Reshaping a nanobody against a bacterial PqqD family protein

The target is a bacterial PqqD family protein: MQLTDTTTIPPQVMTRTVGNEMVILDLASGTYFGLDPVGARIWALMGEGRTLAEICDQMLEEYEVTREALEADALRLAGELEAQGLIRVRSDS

The starting binder is a nanobody: QVQLVESGGGLVQAGGSLRLSCAASGSDPEIKEEGWYRQAPGKQRELVAAIDDKGRITYADSVKGRFTLSRDNAKNTVYLQMNSLKPEDTAVYYCNVRLSLYYWGQGTQVTVSS

Predicted complex (target, then binder):
Amino acid sequence: MQLTDTTTIPPQVMTRTVGNEMVILDLASGTYFGLDPVGARIWALMGEGRTLAEICDQMLEEYEVTREALEADALRLAGELEAQGLIRVRSDS
Amino acid sequence: QVQLVESGGGLVQAGGSLRLSCAASGSDPEIKEEGWYRQAPGKQRELVAAIDDKGRITYADSVKGRFTLSRDNAKNTVYLQMNSLKPEDTAVYYCNVRLSLYYWGQGTQVTVSS
Repeated sequence: MQLTDTTTIPPQVMTRTVGNEMVILDLASGTYFGLDPVGARIWALMGEGRTLAEICDQMLEEYEVTREALEADALRLAGELEAQGLIRVRSDS
Repeated sequence: QVQLVESGGGLVQAGGSLRLSCAASGSDPEIKEEGWYRQAPGKQRELVAAIDDKGRITYADSVKGRFTLSRDNAKNTVYLQMNSLKPEDTAVYYCNVRLSLYYWGQGTQVTVSS
């Protein structure tokens, strides 16, 4: 997983916003997951087809956080999502 | 792939004790919080006890003094020692682990009879 990657959301993955948080349902496994508000924002921007770097660029305008911390959080979340099959990673080549 | 394995539930008489275990396999060192929630029939899921990455433990008021959360870092396992159990403690107990995602166990039934 790299900051230059984009992601897609598989069609069996459903989401619902609950307050500022998000619930993710994987219909293939019947498993539920949760995201806090920062994670929910990253997920929303992933759905727009942006690279992780572009997501971080935009979120730095919205949150008081260092770029290093935000990039680490985004990469960690994307890695967990990929490992659970909740996103597919696309490397630009 | 984080997987949670819950154990230790069952049927117990009021005043009795149970110990719940939640072993996290595939977890990584970035765990932010872990603990237990419960859901009784017709009620919303509620926090029972959780420990954060600094070792701070939070308990629901209804269980303080009766329940003790502990963690075995070598086994990546949290334990919930439940003493002085009451019928109102009857619920499905869910392990929860928070990394970037929130992960949930399948739930284990605890039934406290009078």

Every structure and binding effect here comes from computation, and none was measured. Numbering runs sequentially along each chain, not by an antibody scheme.

The nanobody rests its CDR3 loop between a target strand and helix. Binder Leu101 packs among target Phe33, Leu35, Leu77 and Leu81, while binder Tyr102 pairs its backbone with target Gly34. Binder Ser100, Leu101 and Tyr103 hydrogen-bond to target Glu80. In CDR1, binder Asp28 and Lys32 lie near like charges, target Glu80 and Arg76 respectively.

Swaps always alter the binder. Each mutant is built on and compared with the template, the best design so far.

Problem: Assess whether p.Ser100Asn with p.Leu101Arg is likely to gain or lose affinity. Ser100 touches target Leu77 and bonds to Glu80; Leu101 occupies the target's hydrophobic patch.

Solution: It is likely to lose a great deal, and no reliable pose emerges. Burying arginine's charge among oily side chains is a plausible cause, though Asn100 may contribute.

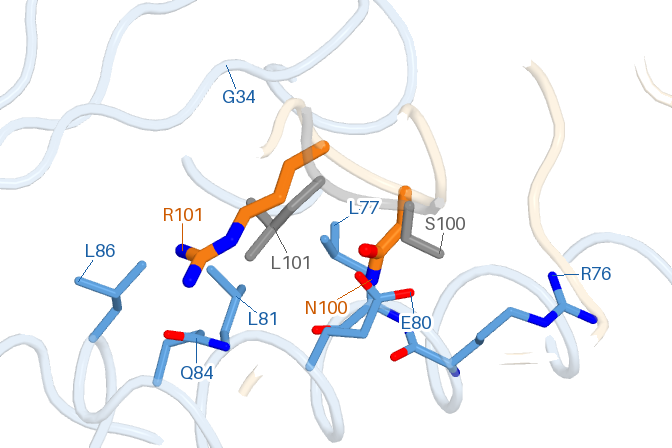
Swaps p.Leu101Arg and p.Ser100Asn, overlaid on the earlier pose near target Leu77, Glu80 and Leu81, with old side chains gray, new ones orange and target residues blue. In every panel, a dashed line is a polar contact in that particular model; the text follows the consensus of the predictions, so the two can differ.

Problem: Would p.Pro29Asn with p.Leu101Met make the binder better? Pro29, in CDR1, has no lasting contact; Leu101 sits in the hydrophobic patch.

Solution: Probably, yes, by a wide margin, and this becomes the template. Asn29 packs against target Arg76 and Glu80, hydrogen-bonding to the latter. Flexible Met101 trades target Leu77 for Gln84 and Leu86, and binder Arg98 gains a salt bridge to target Asp36. Either swap could be responsible.

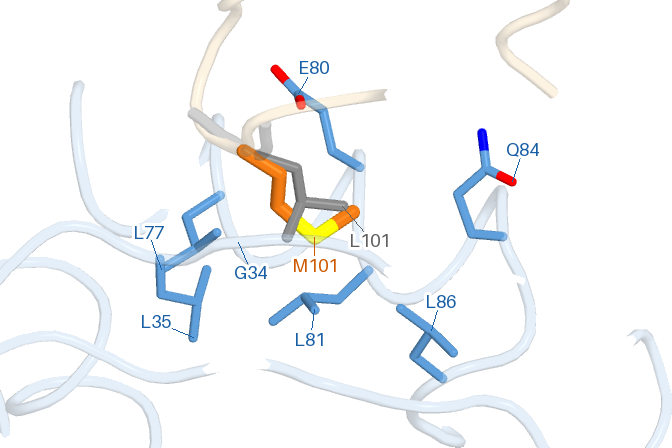
Swap p.Leu101Met among target Leu35, Leu81, Gln84 and Leu86.

Problem: Are p.Asn29Glu, p.Ser100Trp and p.Met101Arg together expected to enhance or reduce affinity? All three existing residues hydrogen-bond to target Glu80, Met101 through its backbone.

Solution: They are expected to reduce it sharply, leaving placement uncertain. Glu29 may repel target Glu80, Trp100 may crowd the helix, and Arg101 again brings charge to the hydrophobic patch.

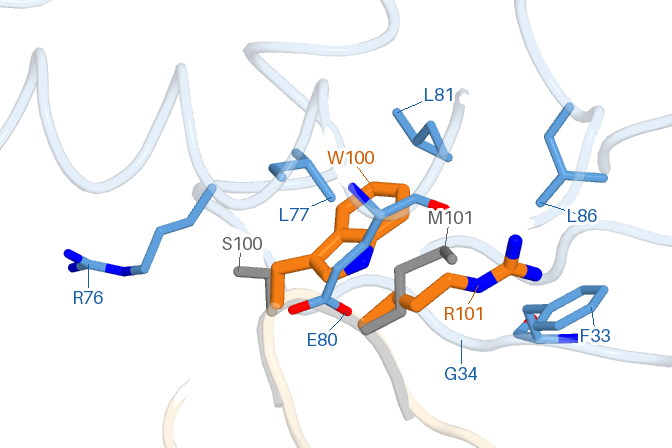
Swaps p.Met101Arg and p.Ser100Trp on the earlier pose, near target Phe33, Leu77 and Glu80.

Problem: Is p.Glu30Pro an improvement over the template? Glu30, in CDR1, makes no steady contact with the target.

Solution: Yes, it is a predicted improvement and is carried forward. Pro30 only grazes target Arg76, but binder Asn29 gains a hydrogen bond to that residue's backbone. Proline's rigidity may hold its neighbor in position.

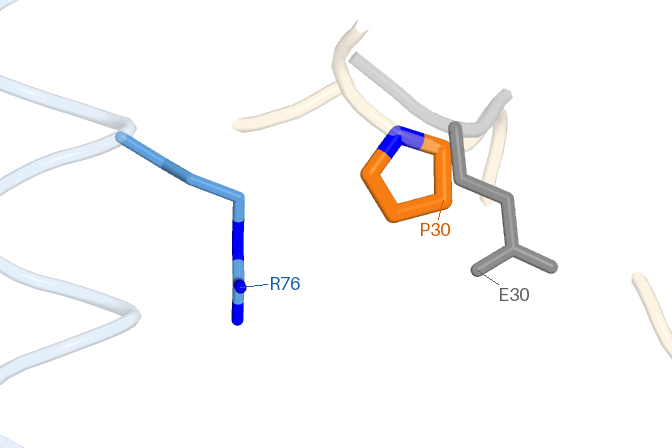
Swap p.Glu30Pro beside target Arg76.

Problem: Assess whether p.Pro30Tyr, p.Ser100Gly and p.Tyr102Ile together are likely to gain or lose affinity. Pro30 grazes target Arg76, Ser100 contacts Leu77 and Glu80, and Tyr102 lies along Gly34, Leu35 and Asp36.

Solution: They are likely to lose affinity. Tyr30 packs on target Arg76, but binder Asn29 loses its backbone bond there. Gly100 keeps only its backbone bond, Ile102 leaves target Asp36, and binder Arg98 switches from target Asp36 to Glu21. The losses plausibly outweigh the gains.

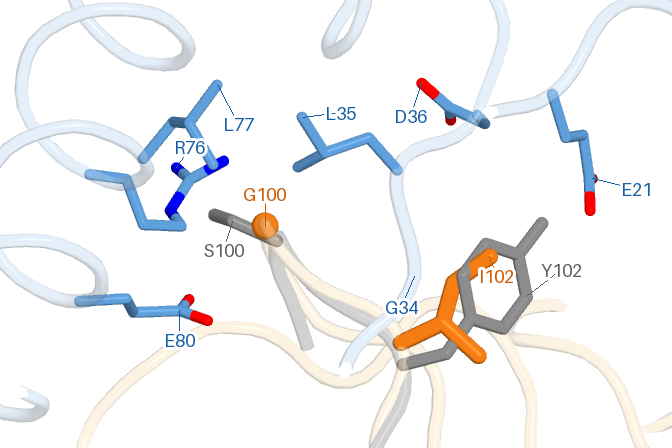
Swaps p.Tyr102Ile and p.Ser100Gly near target Gly34, Asp36 and Glu80.

Problem: Would p.Lys54Gly with p.Arg98Lys make the binder better? Lys54, in CDR2, has no steady contact; Arg98 forms a salt bridge with target Asp36.

Solution: Probably not; predicted binding looks unchanged, so the template stays. Gly54 also remains out of contact, and Lys98 preserves the bridge, suggesting that either positive side chain serves.

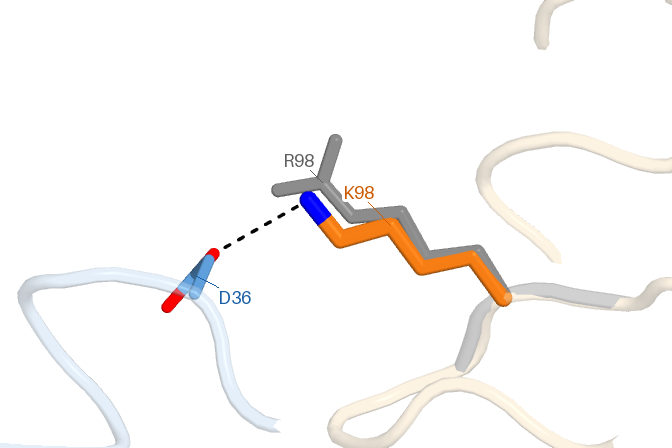
Swap p.Arg98Lys beside target Asp36.

Problem: Is p.Glu33Arg with p.Ser100Ala expected to enhance or reduce affinity? Binder Glu33 has no regular partner; Ser100 bonds to target Glu80 through both side chain and backbone.

Solution: It is expected to do neither, and is not kept. Arg33 finds no partner. Ala100 loses the hydroxyl bond but retains the backbone bond and packs against target Arg76, Leu77 and Glu80. Binder Tyr102 gains a bond to target Glu21. The hydroxyl appears dispensable here.

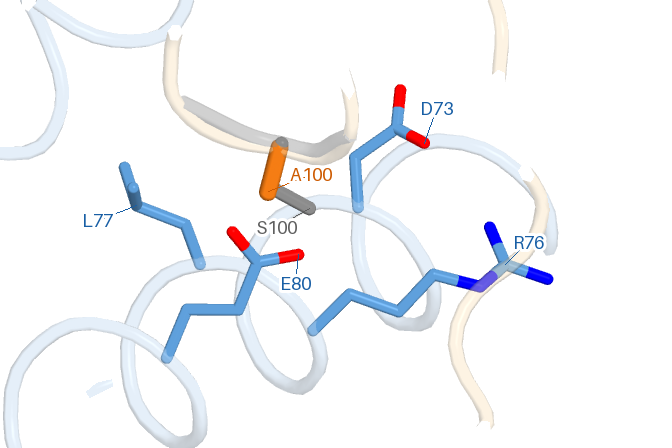
Swap p.Ser100Ala beside target Arg76, Leu77 and Glu80.

Problem: Is p.Asn29Trp with p.Ser100His an improvement over the template? Asn29 links target Arg76 and Glu80; Ser100 nestles against Leu77 and Glu80.

Solution: No, it is predicted to be a large step backward, without a dependable pose. Both swaps put rings where small polar residues meet the helix, so crowding is plausible.

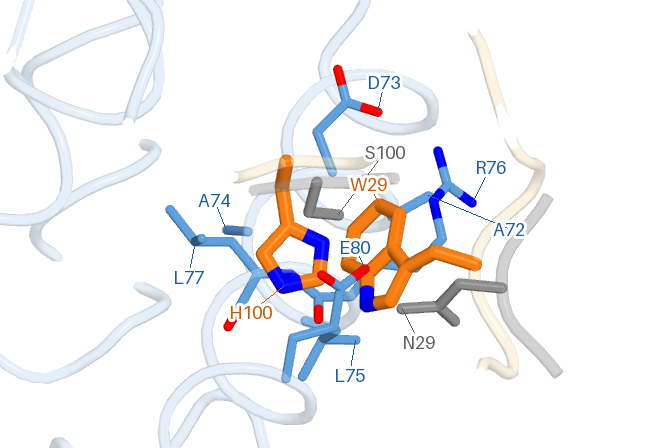
Swaps p.Ser100His and p.Asn29Trp on the earlier pose, near target Arg76, Leu77 and Glu80.

Problem: Assess whether p.Asn29Gln with p.Tyr102Phe is likely to gain or lose affinity. Asn29 hydrogen-bonds to target Arg76 and Glu80; Tyr102 follows the target strand.

Solution: A heavy loss is likely. Gln29 still touches target Arg76 but makes neither bond. Phe102 keeps its backbone pairing while losing target Leu35, and binder Met101 picks up target Leu77. Glutamine's extra carbon may misplace the amide, although neither swap is isolated.

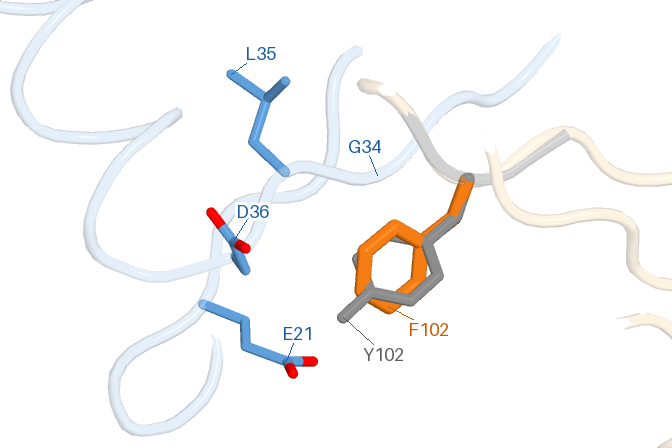
Swap p.Tyr102Phe near target Gly34, Leu35 and Asp36.

Problem: Would p.Pro30Leu with p.Tyr103Ala make the binder better? Pro30 brushes target Arg76; Tyr103 packs against Phe33, Glu80 and Gln84 and bonds to Glu80.

Solution: Probably not; it looks far worse, and the model cannot place it confidently. Alanine removes both ring and hydroxyl, while losing proline may loosen CDR1.

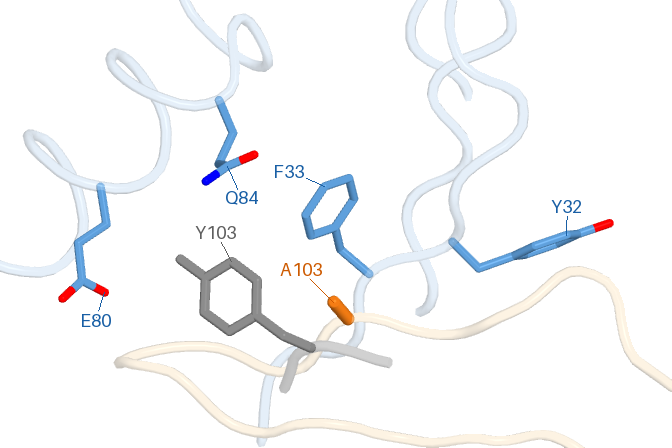
Swap p.Tyr103Ala near target Phe33, Glu80 and Gln84.

Problem: Are p.Ser100Phe, p.Tyr102Glu and p.Tyr103Phe together expected to enhance or reduce affinity? Ser100 and Tyr103 bond to target Glu80; Tyr102 touches Asp36.

Solution: They are expected to reduce it greatly, with no trustworthy pose. Possible causes are bulk at 100, repulsion between Glu102 and target Asp36, and the missing hydroxyl at 103.

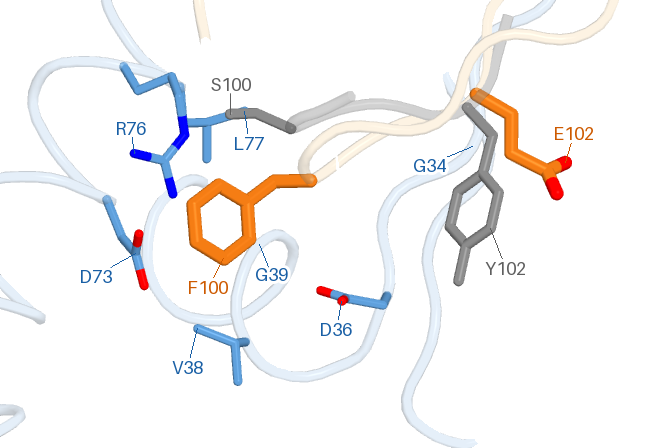
Swaps p.Ser100Phe and p.Tyr102Glu near target Asp36, Arg76 and Leu77.

Problem: Is p.Leu99Phe with p.Tyr102Ile an improvement over the template? Leu99 rests on target Glu80; Tyr102 covers Gly34, Leu35 and Asp36.

Solution: No, it is predicted to be on par, and the template stands. Phe99 only skims target Glu80. Ile102 contacts just target Gly34 but keeps the backbone pairing, which may matter more than the ring.

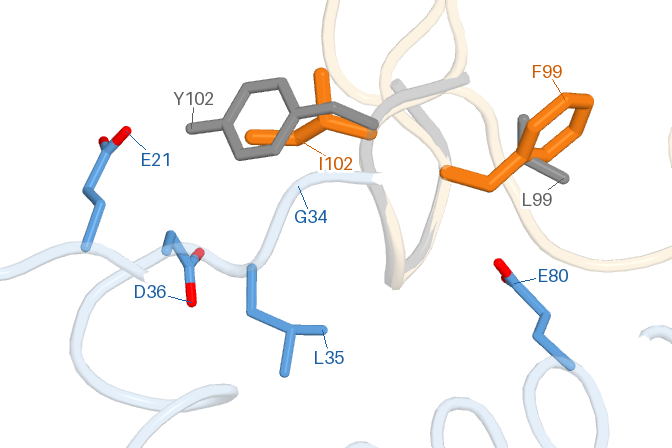
Swaps p.Tyr102Ile and p.Leu99Phe near target Gly34 and Glu80.

Problem: Assess whether p.Met101Tyr is likely to gain or lose affinity. Met101 contacts target Phe33, Leu35, Glu80, Leu81, Gln84 and Leu86.

Solution: It is likely to lose substantially, and no convincing pose remains. This lone swap suggests that a site accepting leucine and methionine cannot fit a rigid ring with a polar tip.

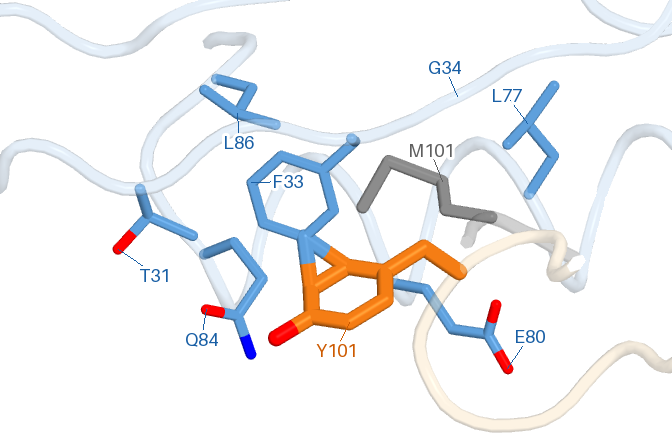
Swap p.Met101Tyr near target Phe33, Leu77 and Leu86.

Problem: Would p.Pro30Phe make the binder better? Pro30 makes only glancing contact with target Arg76.

Solution: Probably not; it looks worse. Phe30 finds no steady contact, and binder Asn29 loses its packing on target Arg76 and Glu80 and its bond to the Arg76 backbone. This supports the idea that proline positions Asn29.

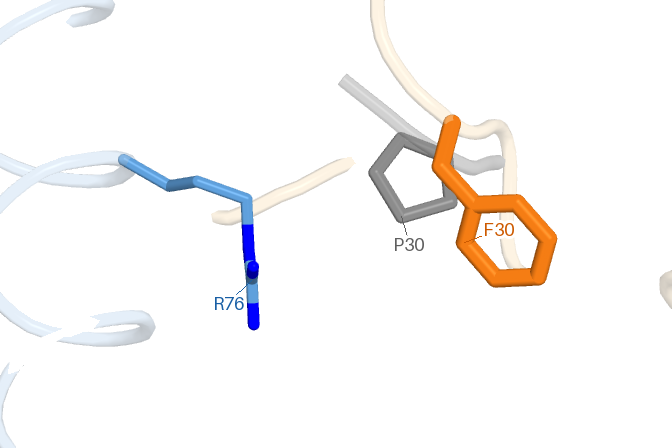
Swap p.Pro30Phe near target Arg76.

Problem: Is p.Tyr102Phe with p.Tyr103Asn expected to enhance or reduce affinity? Tyr102 pairs with target Gly34; Tyr103 spans Phe33, Glu80 and Gln84.

Solution: It is expected to reduce it severely, and the pose is unresolved. Asparagine is probably too short to replace Tyr103, though Phe102 may share the blame.

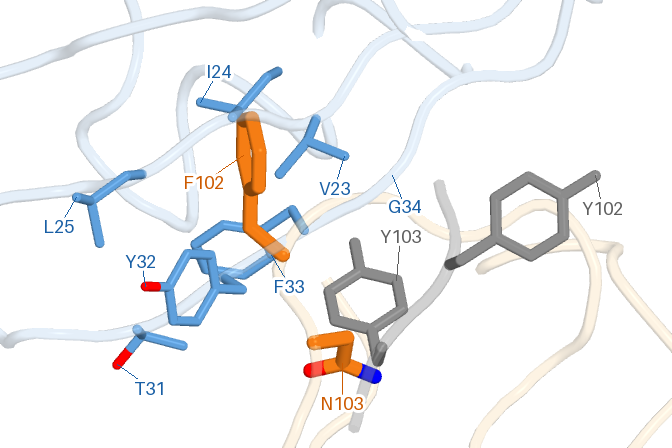
Swaps p.Tyr102Phe and p.Tyr103Asn on the earlier pose, near target Tyr32, Phe33 and Gly34.

Problem: Do p.Glu33Arg, p.Arg98Tyr and p.Leu99Ala together improve on the template? Glu33 has no steady partner, Arg98 bridges to target Asp36, and Leu99 touches Glu80.

Solution: No, they are a predicted step backward. Arg33 stays unpaired, while Tyr98 and Ala99 merely graze their target neighbors. Binder Gln1 and Met101 lose bonds to target Gln84 and Glu80 respectively, and binder Tyr102 leaves target Leu35. Losing the salt bridge may help unsettle CDR3.

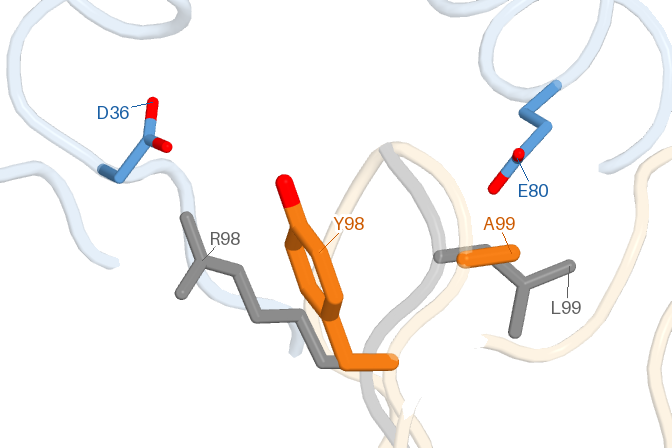
Swaps p.Arg98Tyr and p.Leu99Ala near target Asp36 and Glu80.

Problem: Assess whether p.Arg98Asn with p.Leu99Lys is likely to gain or lose affinity. Arg98 pairs with target Asp36; Leu99 packs against Glu80.

Solution: A large loss is likely. Asn98 has no lasting contact, and Lys99 scarcely reaches target Glu80. Moving the positive charge along by one residue apparently cannot replace the bridge.

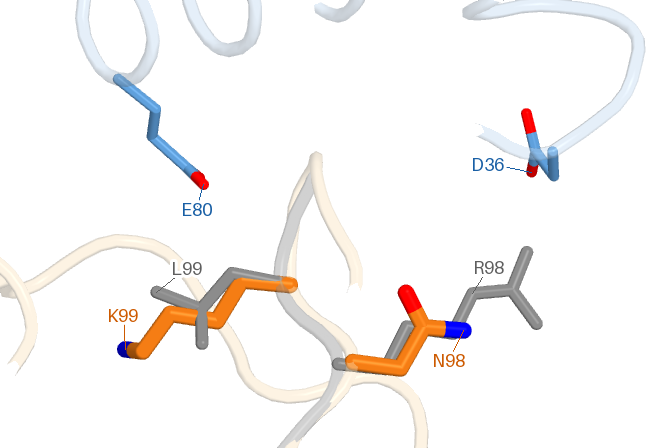
Swaps p.Leu99Lys and p.Arg98Asn near target Glu80 and Asp36.

Problem: Would p.Glu33Arg, p.Glu34Met and p.Arg98Lys make the binder better? Neither CDR1 glutamate steadily touches the target; Arg98 bridges to target Asp36.

Solution: Probably, yes, and this mutant becomes the template. Lys98 retains the bridge, while Arg33 and Met34 stay out of contact, so the contacts do not explain the gain. Shedding negative charge near an acidic target surface might help.

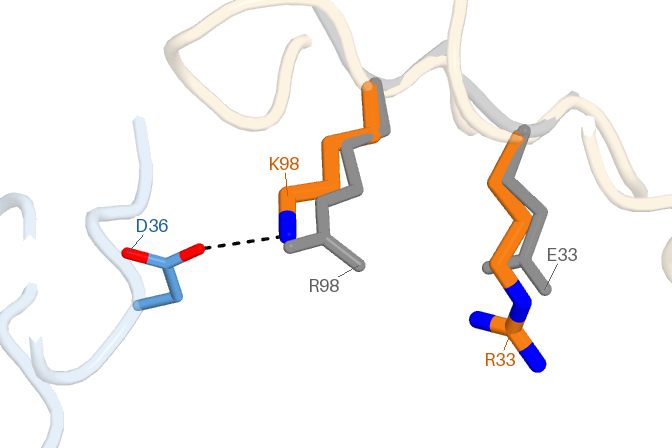
Swaps p.Arg98Lys and p.Glu33Arg, with target Asp36.

Problem: Are p.Ser100Tyr, p.Tyr102Thr and p.Tyr103Lys together expected to enhance or reduce affinity? Ser100 and Tyr103 bond to target Glu80; Tyr102 pairs with Gly34.

Solution: They are expected to reduce it drastically, with no credible pose. Crowding at 100 and loss of the ring at 103 would fit earlier mutants, but the effects cannot be separated.

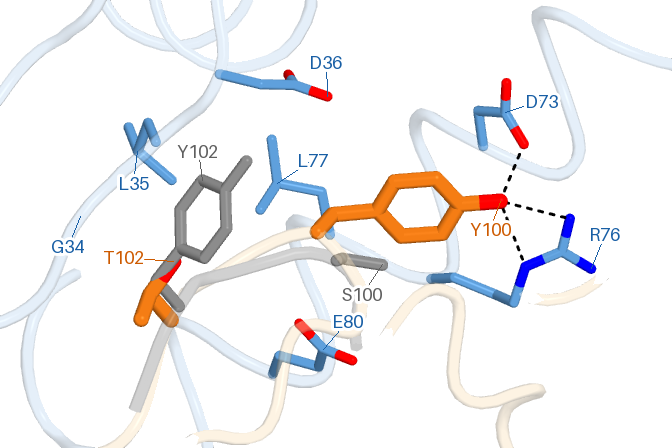
Swaps p.Ser100Tyr and p.Tyr102Thr near target Gly34, Leu77 and Glu80.

The best design overall carries p.Pro29Asn, p.Glu30Pro, p.Glu33Arg, p.Glu34Met, p.Arg98Lys and p.Leu101Met. It has a confidently modelled interface and is predicted to bind far better than the start.

Its sequence is: QVQLVESGGGLVQAGGSLRLSCAASGSDNPIKRMGWYRQAPGKQRELVAAIDDKGRITYADSVKGRFTLSRDNAKNTVYLQMNSLKPEDTAVYYCNVKLSMYYWGQGTQVTVSS

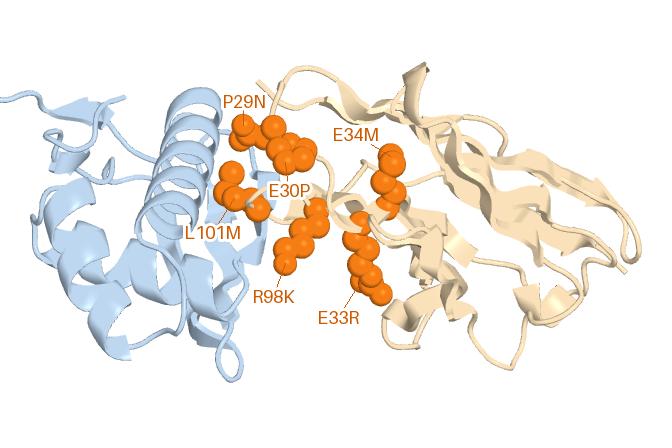
The final complex, with target pale blue, binder pale orange and side chains that differ from the start as orange spheres.

Against this target, the predictions favor a flexible hydrophobic side chain at binder position 101, with methionine reaching target Phe33, Leu35, Leu81 and Leu86. Around target Glu80 they favor hydrogen bonds from binder Asn29, Ser100, Tyr103 and the CDR3 backbone, with Pro30 apparently steadying Asn29. Position 100 suits a small serine or alanine, and 98 a lysine or arginine facing target Asp36. Position 102 pairs its backbone with target Gly34 and can accept isoleucine. Replacing both binder Glu33 and Glu34 may help indirectly.

The predictions disfavor tyrosine at 101 and phenylalanine at 30, each tested alone. On evidence from combined swaps, they also argue against arginine at 101, bulk at 100, losing the positive charge at 98, and replacing Asn29 or Tyr103.